The surface covered by the binder in this series belonged to a ketosteroid isomerase-related protein from Pontibacter. It included strands bearing both polar and hydrophobic side chains, a helical stretch offering glutamines and phenylalanines, and a largely hydrophobic loop.

The target sequence: MTDETCQRQIIEAYIQAYNTFDVAGMVKDMHPDVVFENISDGMTNLKIQGISGFRTQAEQATEFFQEREQRIKSITFQDSVAEVEIDYEGTVAFELPNGMQAGDKVSMEGKSIFHFSGDKIIRLQDIS

The starting minibinder, 64 residues long: MPESEYVKFLRALARSLYDNPDDLHRELGTDEDDEFTEEEIMEILRNAEPEQIMRFLFILLAWI

The predicted pose of the binder on its target:
Amino acid sequence: MTDETCQRQIIEAYIQAYNTFDVAGMVKDMHPDVVFENISDGMTNLKIQGISGFRTQAEQATEFFQEREQRIKSITFQDSVAEVEIDYEGTVAFELPNGMQAGDKVSMEGKSIFHFSGDKIIRLQDIS
Amino acid sequence: MPESEYVKFLRALARSLYDNPDDLHRELGTDEDDEFTEEEIMEILRNAEPEQIMRFLFILLAWI
Repeated sequence: MTDETCQRQIIEAYIQAYNTFDVAGMVKDMHPDVVFENISDGMTNLKIQGISGFRTQAEQATEFFQEREQRIKSITFQDSVAEVEIDYEGTVAFELPNGMQAGDKVSMEGKSIFHFSGDKIIRLQDIS
Repeated sequence: MPESEYVKFLRALARSLYDNPDDLHRELGTDEDDEFTEEEIMEILRNAEPEQIMRFLFILLAWI
């Protein structure tokens, strides 16, 4: 199995776990010292150090959406880094006072950069 | 809107902000040395505009 084939399988498994609210699956291939970052408008908005903190935040996130989907548009591999272009779609789980209804859809485009140490995700950056 | 559903949503969001205070300080423009209890964050969220609530949701919870 080539490094790209292994990395692709790990990425696809992570995203499938994300799309099915399977937090155990999301962390299956993570390094214990993984760093997660959410970056928007060029600024890091969330930074989590360690698999325990990632798991806790990921479990909290499942409460806010009825459905969520990251769709892979493309993957570019270079050494131990994979850049994934993503279309995101989700439906919110709660009604807001401004009239937004539970089940209303949100969509966005973004990029996920997976950094590997061997067969483990050591850094994940979600950029939108 | 049923209060219990919205309150549950805001409490979960407040817990996430409590655990990730850098984002809270940036969005509020507060000093990084300011400390907020979970209940103080809850009060901030109760008074926030819906757009602010959605911004917190997306920066903390949408991609993870």

Nothing here was measured; structures and binding effects alike were computed predictions. Each round edited the best design so far, which I'll call the incumbent.

## Round 1: L61A

L61A was predicted to strengthen binding to the target greatly, and the variant became the incumbent. In the binder's fourth helix, Leu61 had rested against target Gln60, Ala61 and Phe64. Alanine kept the last two contacts, while binder Ser16 gained a hydrogen bond to Gln60. Perhaps the leucine had been crowding the target helix.

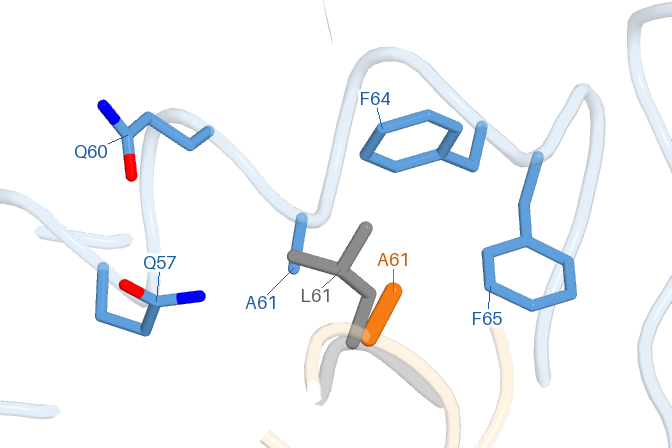
L61A beside target Gln60, Ala61 and Phe64, with the old side chain gray, the new one orange and target residues blue. Throughout, dashed lines are the polar contacts of just the one model drawn; the text goes by what most predictions agree on, which may be fewer bonds.

## Round 2: F9W

The F9W variant was predicted to bind far more loosely than the incumbent. Both rings at this first-helix position touched target Phe64, Phe94 and Leu96, but binder Met54 lost contact with target Pro97 and Asn98. The larger indole may have disturbed the neighboring packing.

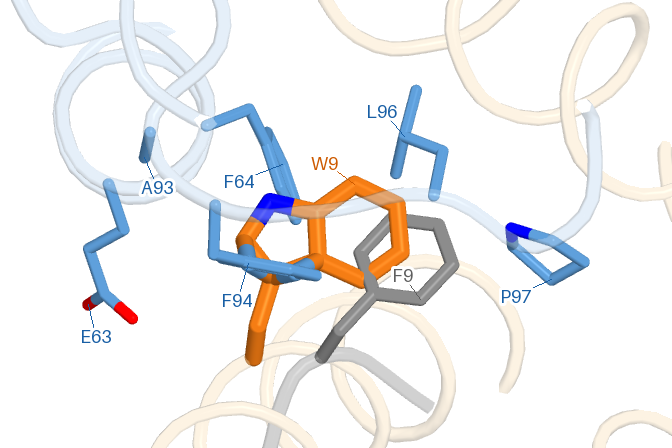
F9W among target Phe64, Phe94 and Leu96.

## Round 3: S16Y

For S16Y, predicted binding deteriorated sharply relative to the incumbent. Ser16, in the binder's first helix, had hydrogen-bonded to target Gln57 and Gln60. Tyrosine lost both bonds and leaned on target Leu46, presumably because its ring carried the hydroxyl too far out.

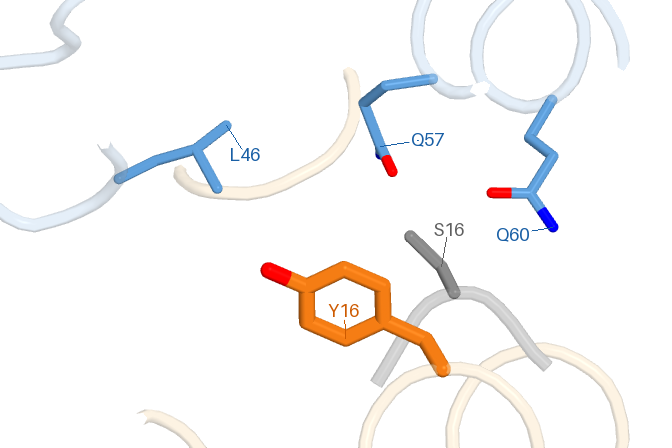
S16Y with target Leu46, Gln57 and Gln60.

## Round 4: I64K

With I64K, predicted binding came out much weaker than for the incumbent. The binder's terminal Ile64 had nestled among target Phe36, Phe54, Gln57 and Ala58. Lysine exchanged Phe54 for Leu46 and kept the backbone hydrogen bond to target Arg68, but placing a charge in such oily surroundings was probably costly.

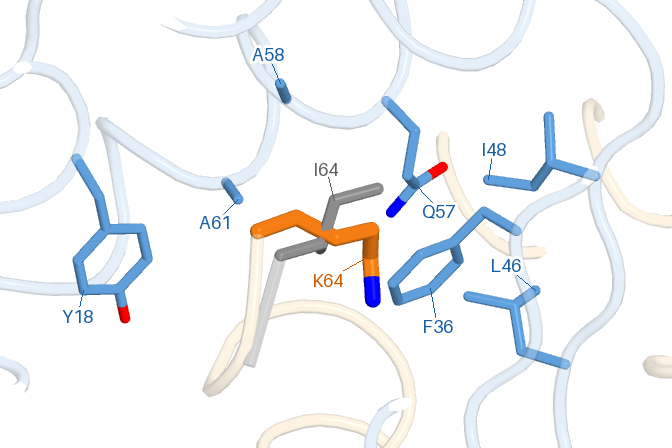
I64K near target Phe36, Leu46, Gln57 and Ala58.

## Round 5: I64W

I64W greatly weakened predicted binding to the target. The variant could not be placed reliably, so I have no new contacts to describe. Tryptophan may simply have been too bulky for the site isoleucine had occupied.

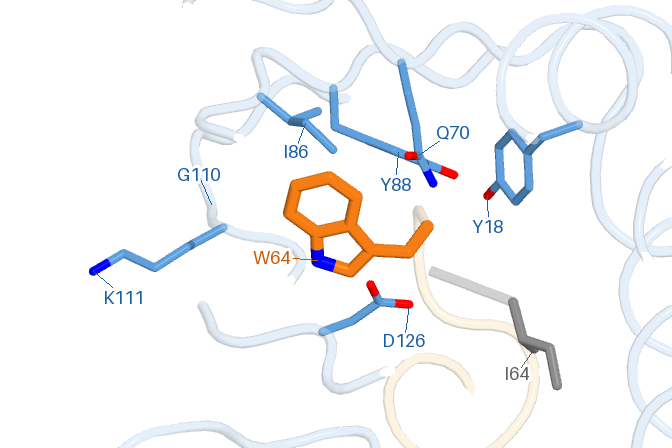
I64W laid onto the earlier design's pose, with target Tyr18, Gln70 and Tyr88.

## Round 6: D23V

The D23V variant was expected to bind more tightly than the incumbent, and replaced it. Asp23, in the binder's second helix, had lain against target Leu46, whereas valine only grazed Asn45 and Leu46. Those contacts don't explain the gain, although removing a charge beside a leucine may have helped.

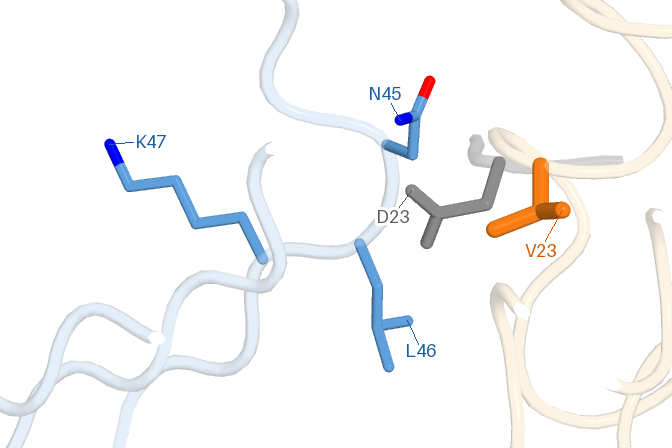
D23V beside target Asn45, Leu46 and Lys47.

## Round 7: L57K+F58L+A62R

For L57K+F58L+A62R, computed binding deteriorated severely. In the binder's fourth helix, Lys57 kept target Phe64 but lost Leu96, and Leu58 gave up target Ser40 and Met108. In the tail, Arg62 reached target Met108 and Ser128 but lacked alanine's backbone hydrogen bonds to Tyr18 and Tyr88. I can't assign the loss to any single edit.

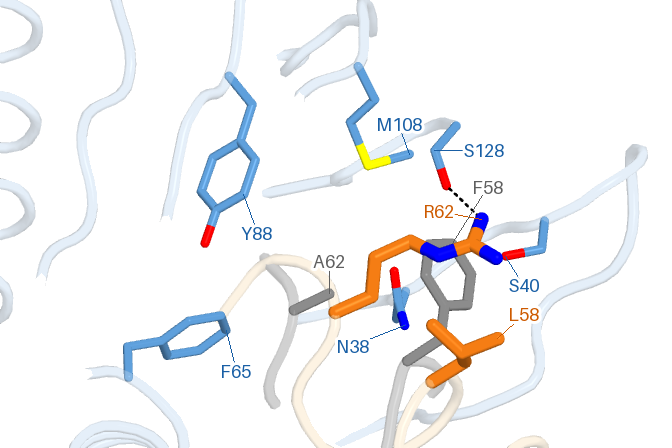
A62R and F58L with target Asn38, Met108 and Ser128.

## Round 8: L57F

With L57F, predicted binding came out about equal to that of the incumbent, which stayed. Binder Leu57 had touched target Phe64 and Leu96; phenylalanine touched Phe64 and Phe65. This looked like an even trade of hydrophobic contacts.

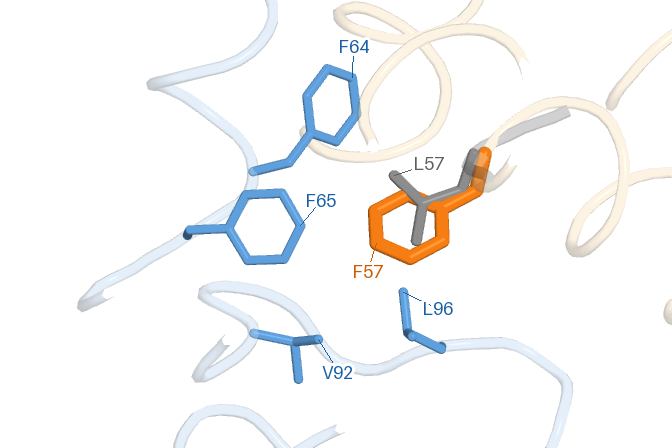
L57F near target Phe64, Phe65 and Leu96.

## Round 9: F56A+L57F+A62V

F56A+L57F+A62V strengthened predicted binding, and all three edits were carried forward. Binder position 56 had no lasting target contact before or after, and Phe57 again met target Phe64 and Phe65. Binder Val62 traded alanine's backbone hydrogen bonds for packing against target Tyr88 and Met108. Since L57F alone had been neutral, the gain presumably involved one or both of the other edits.

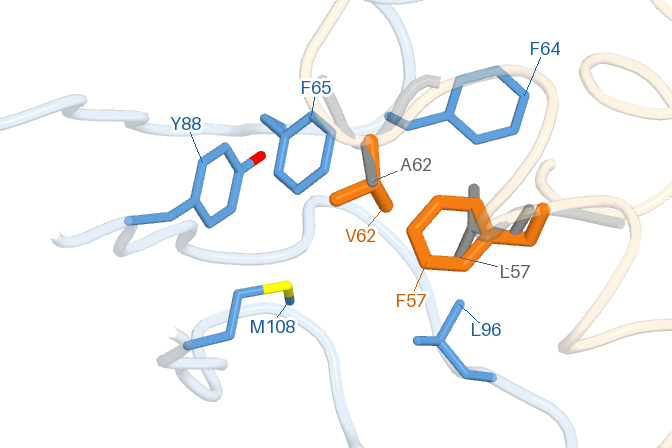
A62V and L57F with target Phe64, Phe65, Tyr88 and Met108.

## Round 10: I64L

The I64L variant was predicted to be on par with the incumbent and was not kept. Leucine retained target Phe36, Phe54 and Gln57 but lost Ala58, and binder Trp63 lost its backbone hydrogen bonds. A similarly sized hydrophobic side chain nevertheless seemed adequate.

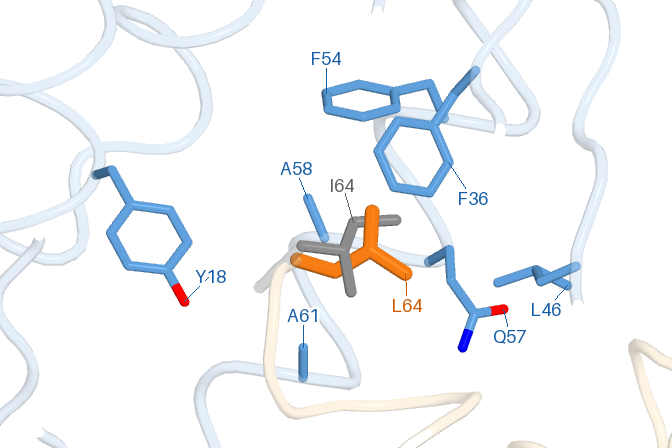
I64L among target Phe36, Phe54, Gln57 and Ala58.

## Round 11: R26S

For R26S, modelled binding remained essentially unchanged, and the incumbent stood. Arg26, in the binder's second helix, had rested on target Asn45 and hydrogen-bonded to its backbone. Serine made no persistent contact, suggesting that this bond had contributed little, as often happens where water can substitute.

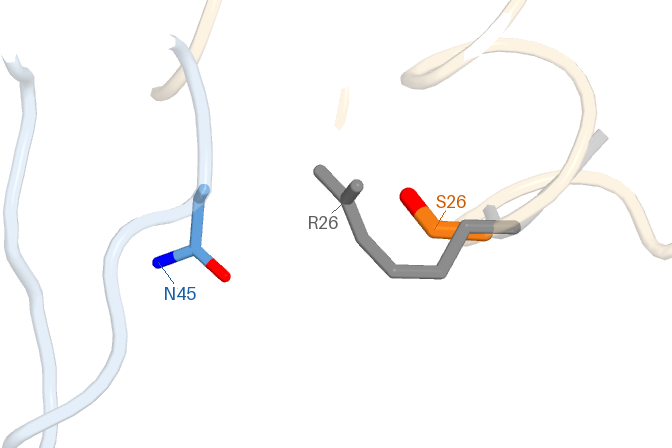
R26S beside target Asn45.

## Round 12: L60R

With L60R, predicted binding came out weaker than for the incumbent. Leu60, in the binder's fourth helix, had covered target Leu46. Arginine instead hydrogen-bonded to target Gln57 and Gln60, while binder Ser16 lost its bonds to both. It apparently sacrificed hydrophobic packing to compete for partners already engaged.

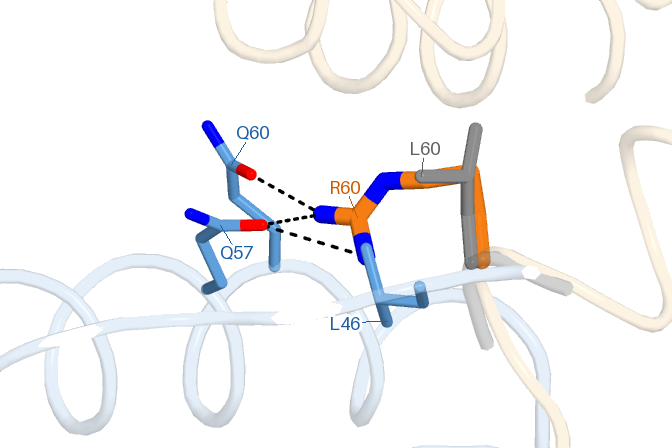
L60R with target Leu46, Gln57 and Gln60.

## Round 13: A12S+L13G+F57Y

A12S+L13G+F57Y was predicted to weaken binding greatly. All three binder positions had touched target Phe64. Ser12 kept that contact and added a hydrogen bond to target Gln60, Gly13 lost it, and Tyr57 kept it but let go of target Phe65. Glycine may also have destabilized the first helix, though the edits weren't tested separately.

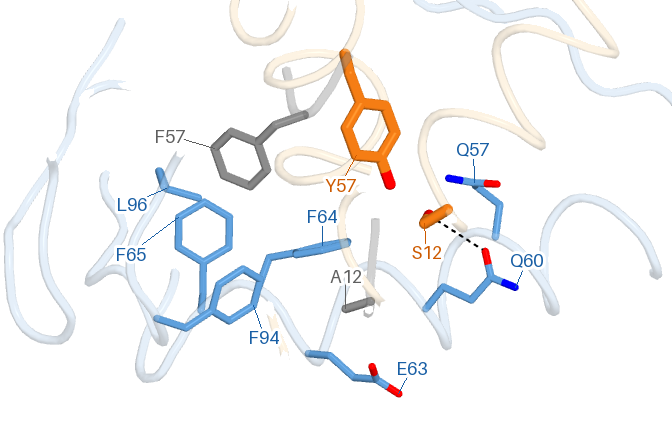
F57Y and A12S near target Gln60, Phe64 and Phe65.

## Round 14: Y6K+K8I+W63D

The Y6K+K8I+W63D variant was expected to bind far more loosely than the incumbent. In the binder's first helix, Lys6 lost tyrosine's contacts with target Glu95, Leu96 and Pro97, while Ile8 still touched Phe94. Binder Trp63 had spread across the target's strands, including Ile86, Tyr88, Met108 and Asp126; aspartate touched only Asn38. Lost packing and repulsion from Asp126 were plausible causes, but neither was isolated.

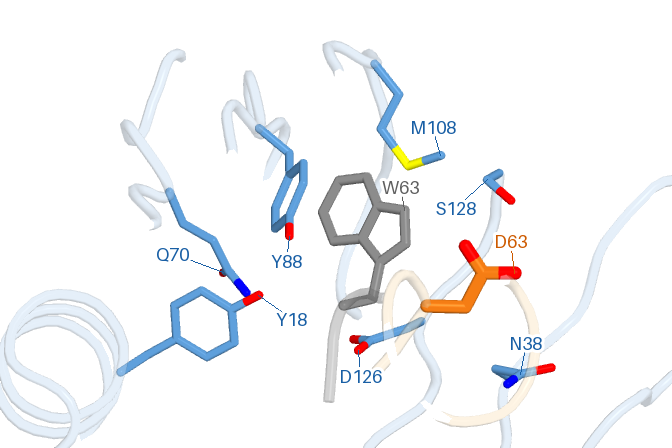
W63D with target Asn38, Tyr88, Met108 and Asp126.

## Round 15: D19S+W63R+I64F

For D19S+W63R+I64F, predicted binding held about level, so the incumbent remained. Binder Ser19 preserved aspartate's hydrogen bond to target Gln60. Binder Arg63 kept part of tryptophan's packing and formed a salt bridge with target Asp126, plus hydrogen bonds to Gln70 and Ser112. The new terminal phenylalanine added contacts with target Leu46, Ile48 and Ala61. Both tail sites seemed to accept alternatives, though gains could have masked losses.

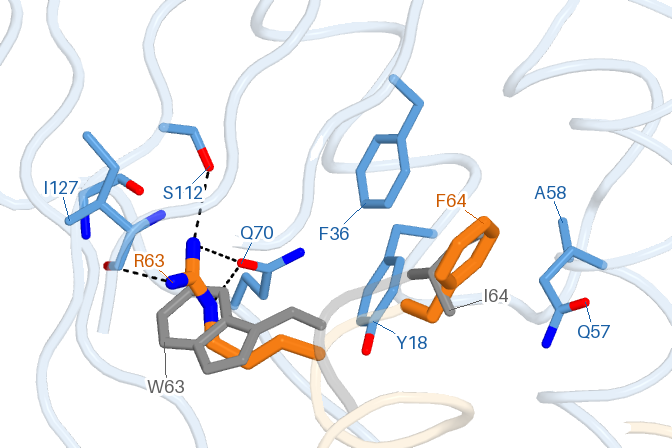
W63R and I64F with target Phe36, Gln57, Gln70 and Ser112.

## Round 16: R55L+F57V+A61S

With R55L+F57V+A61S, computed binding came out weaker than for the incumbent. Along the binder's fourth helix, Leu55 lost arginine's hydrogen bond to target Asn45, and Val57 exchanged target Phe65 for Phe94. Binder Ser61 kept alanine's contacts but brought a hydroxyl to a nonpolar patch. Binder Tyr6 also left the target loop, and any of these changes could have mattered.

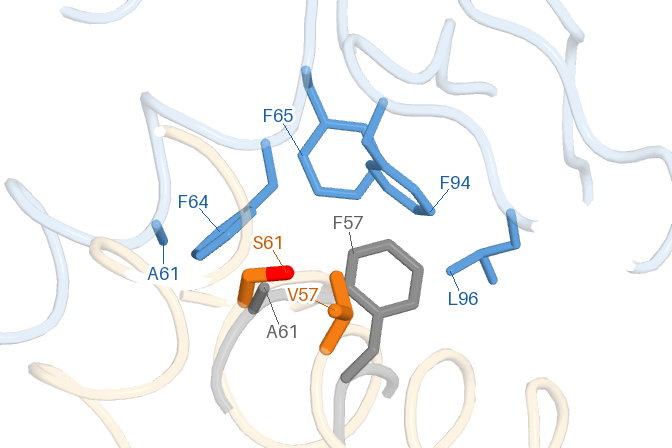
A61S and F57V near target Ala61, Phe64, Phe65 and Phe94.

## Round 17: F9N+A61L+I64T

F9N+A61L+I64T greatly weakened predicted binding. Binder Asn9 retained only target Phe94, losing Phe64, Leu96 and Pro97. Binder Thr64 lost target Phe54, Ala58 and the backbone bond to Arg68. Leucine at binder position 61 touched the same residues as alanine, but reversed round 1. All three edits may have contributed.

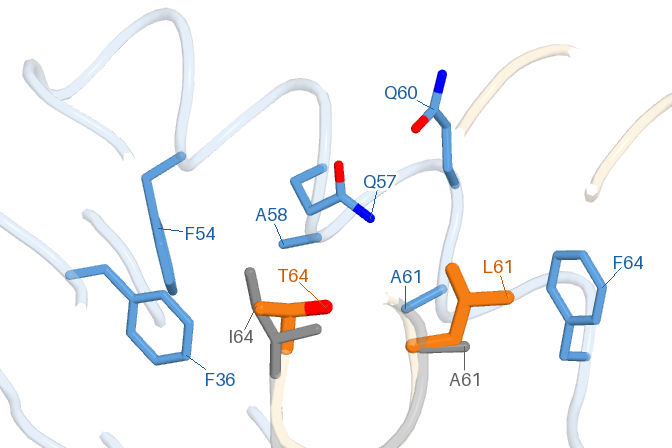
I64T and A61L with target Phe36, Phe54, Ala61 and Phe64.

## Round 18: K8R

The K8R variant was predicted to bind on par with the incumbent and was not adopted. Lysine and arginine both lay against target Phe94, so either long, positive side chain seemed to serve at this first-helix position.

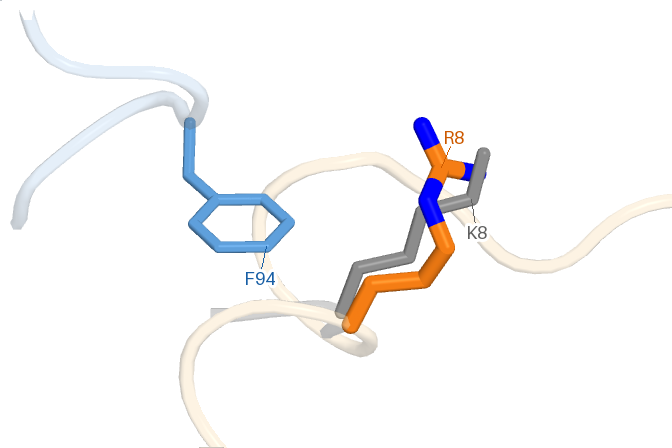
K8R beside target Phe94.

The best design overall carried D23V+F56A+L57F+L61A+A62V and was predicted to bind far more strongly than the start.

Its sequence: MPESEYVKFLRALARSLYDNPDVLHRELGTDEDDEFTEEEIMEILRNAEPEQIMRAFFILAVWI

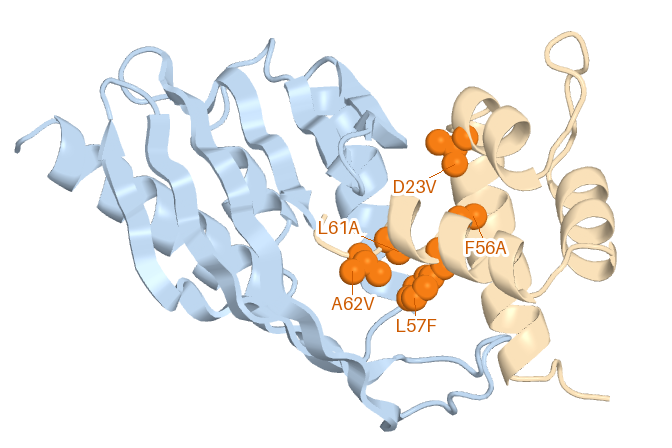
The whole final complex, with the target pale blue, the binder pale orange and side chains differing from the start as orange spheres.

So what did this target want? In the binder's tail, the predictions favored Trp63 across the target's strands and isoleucine or leucine at position 64, against target Phe36 and Phe54. Valine at binder position 62 belonged to a favorable combination, while arginine at 63 and phenylalanine at 64 were tolerated within another.

Along the binder's helices, the predictions favored hydrophobic cover for target Phe64 and the nearby loop, supplied by binder Tyr6, Phe9, Leu13 and leucine or phenylalanine at 57. They also favored a small alanine at binder position 61, valine at 23, leucine at 60 and a short, polar Ser16 facing the target's glutamines. Binder Arg26 appeared dispensable.

They argued against extra bulk at binder positions 9, 16 and 61, arginine at 60, and lysine or tryptophan at 64. With less certainty, because those edits came in groups, they also discouraged aspartate at 63, glycine at 13 and polar replacements for the binder's hydrophobic contacts around target Phe64.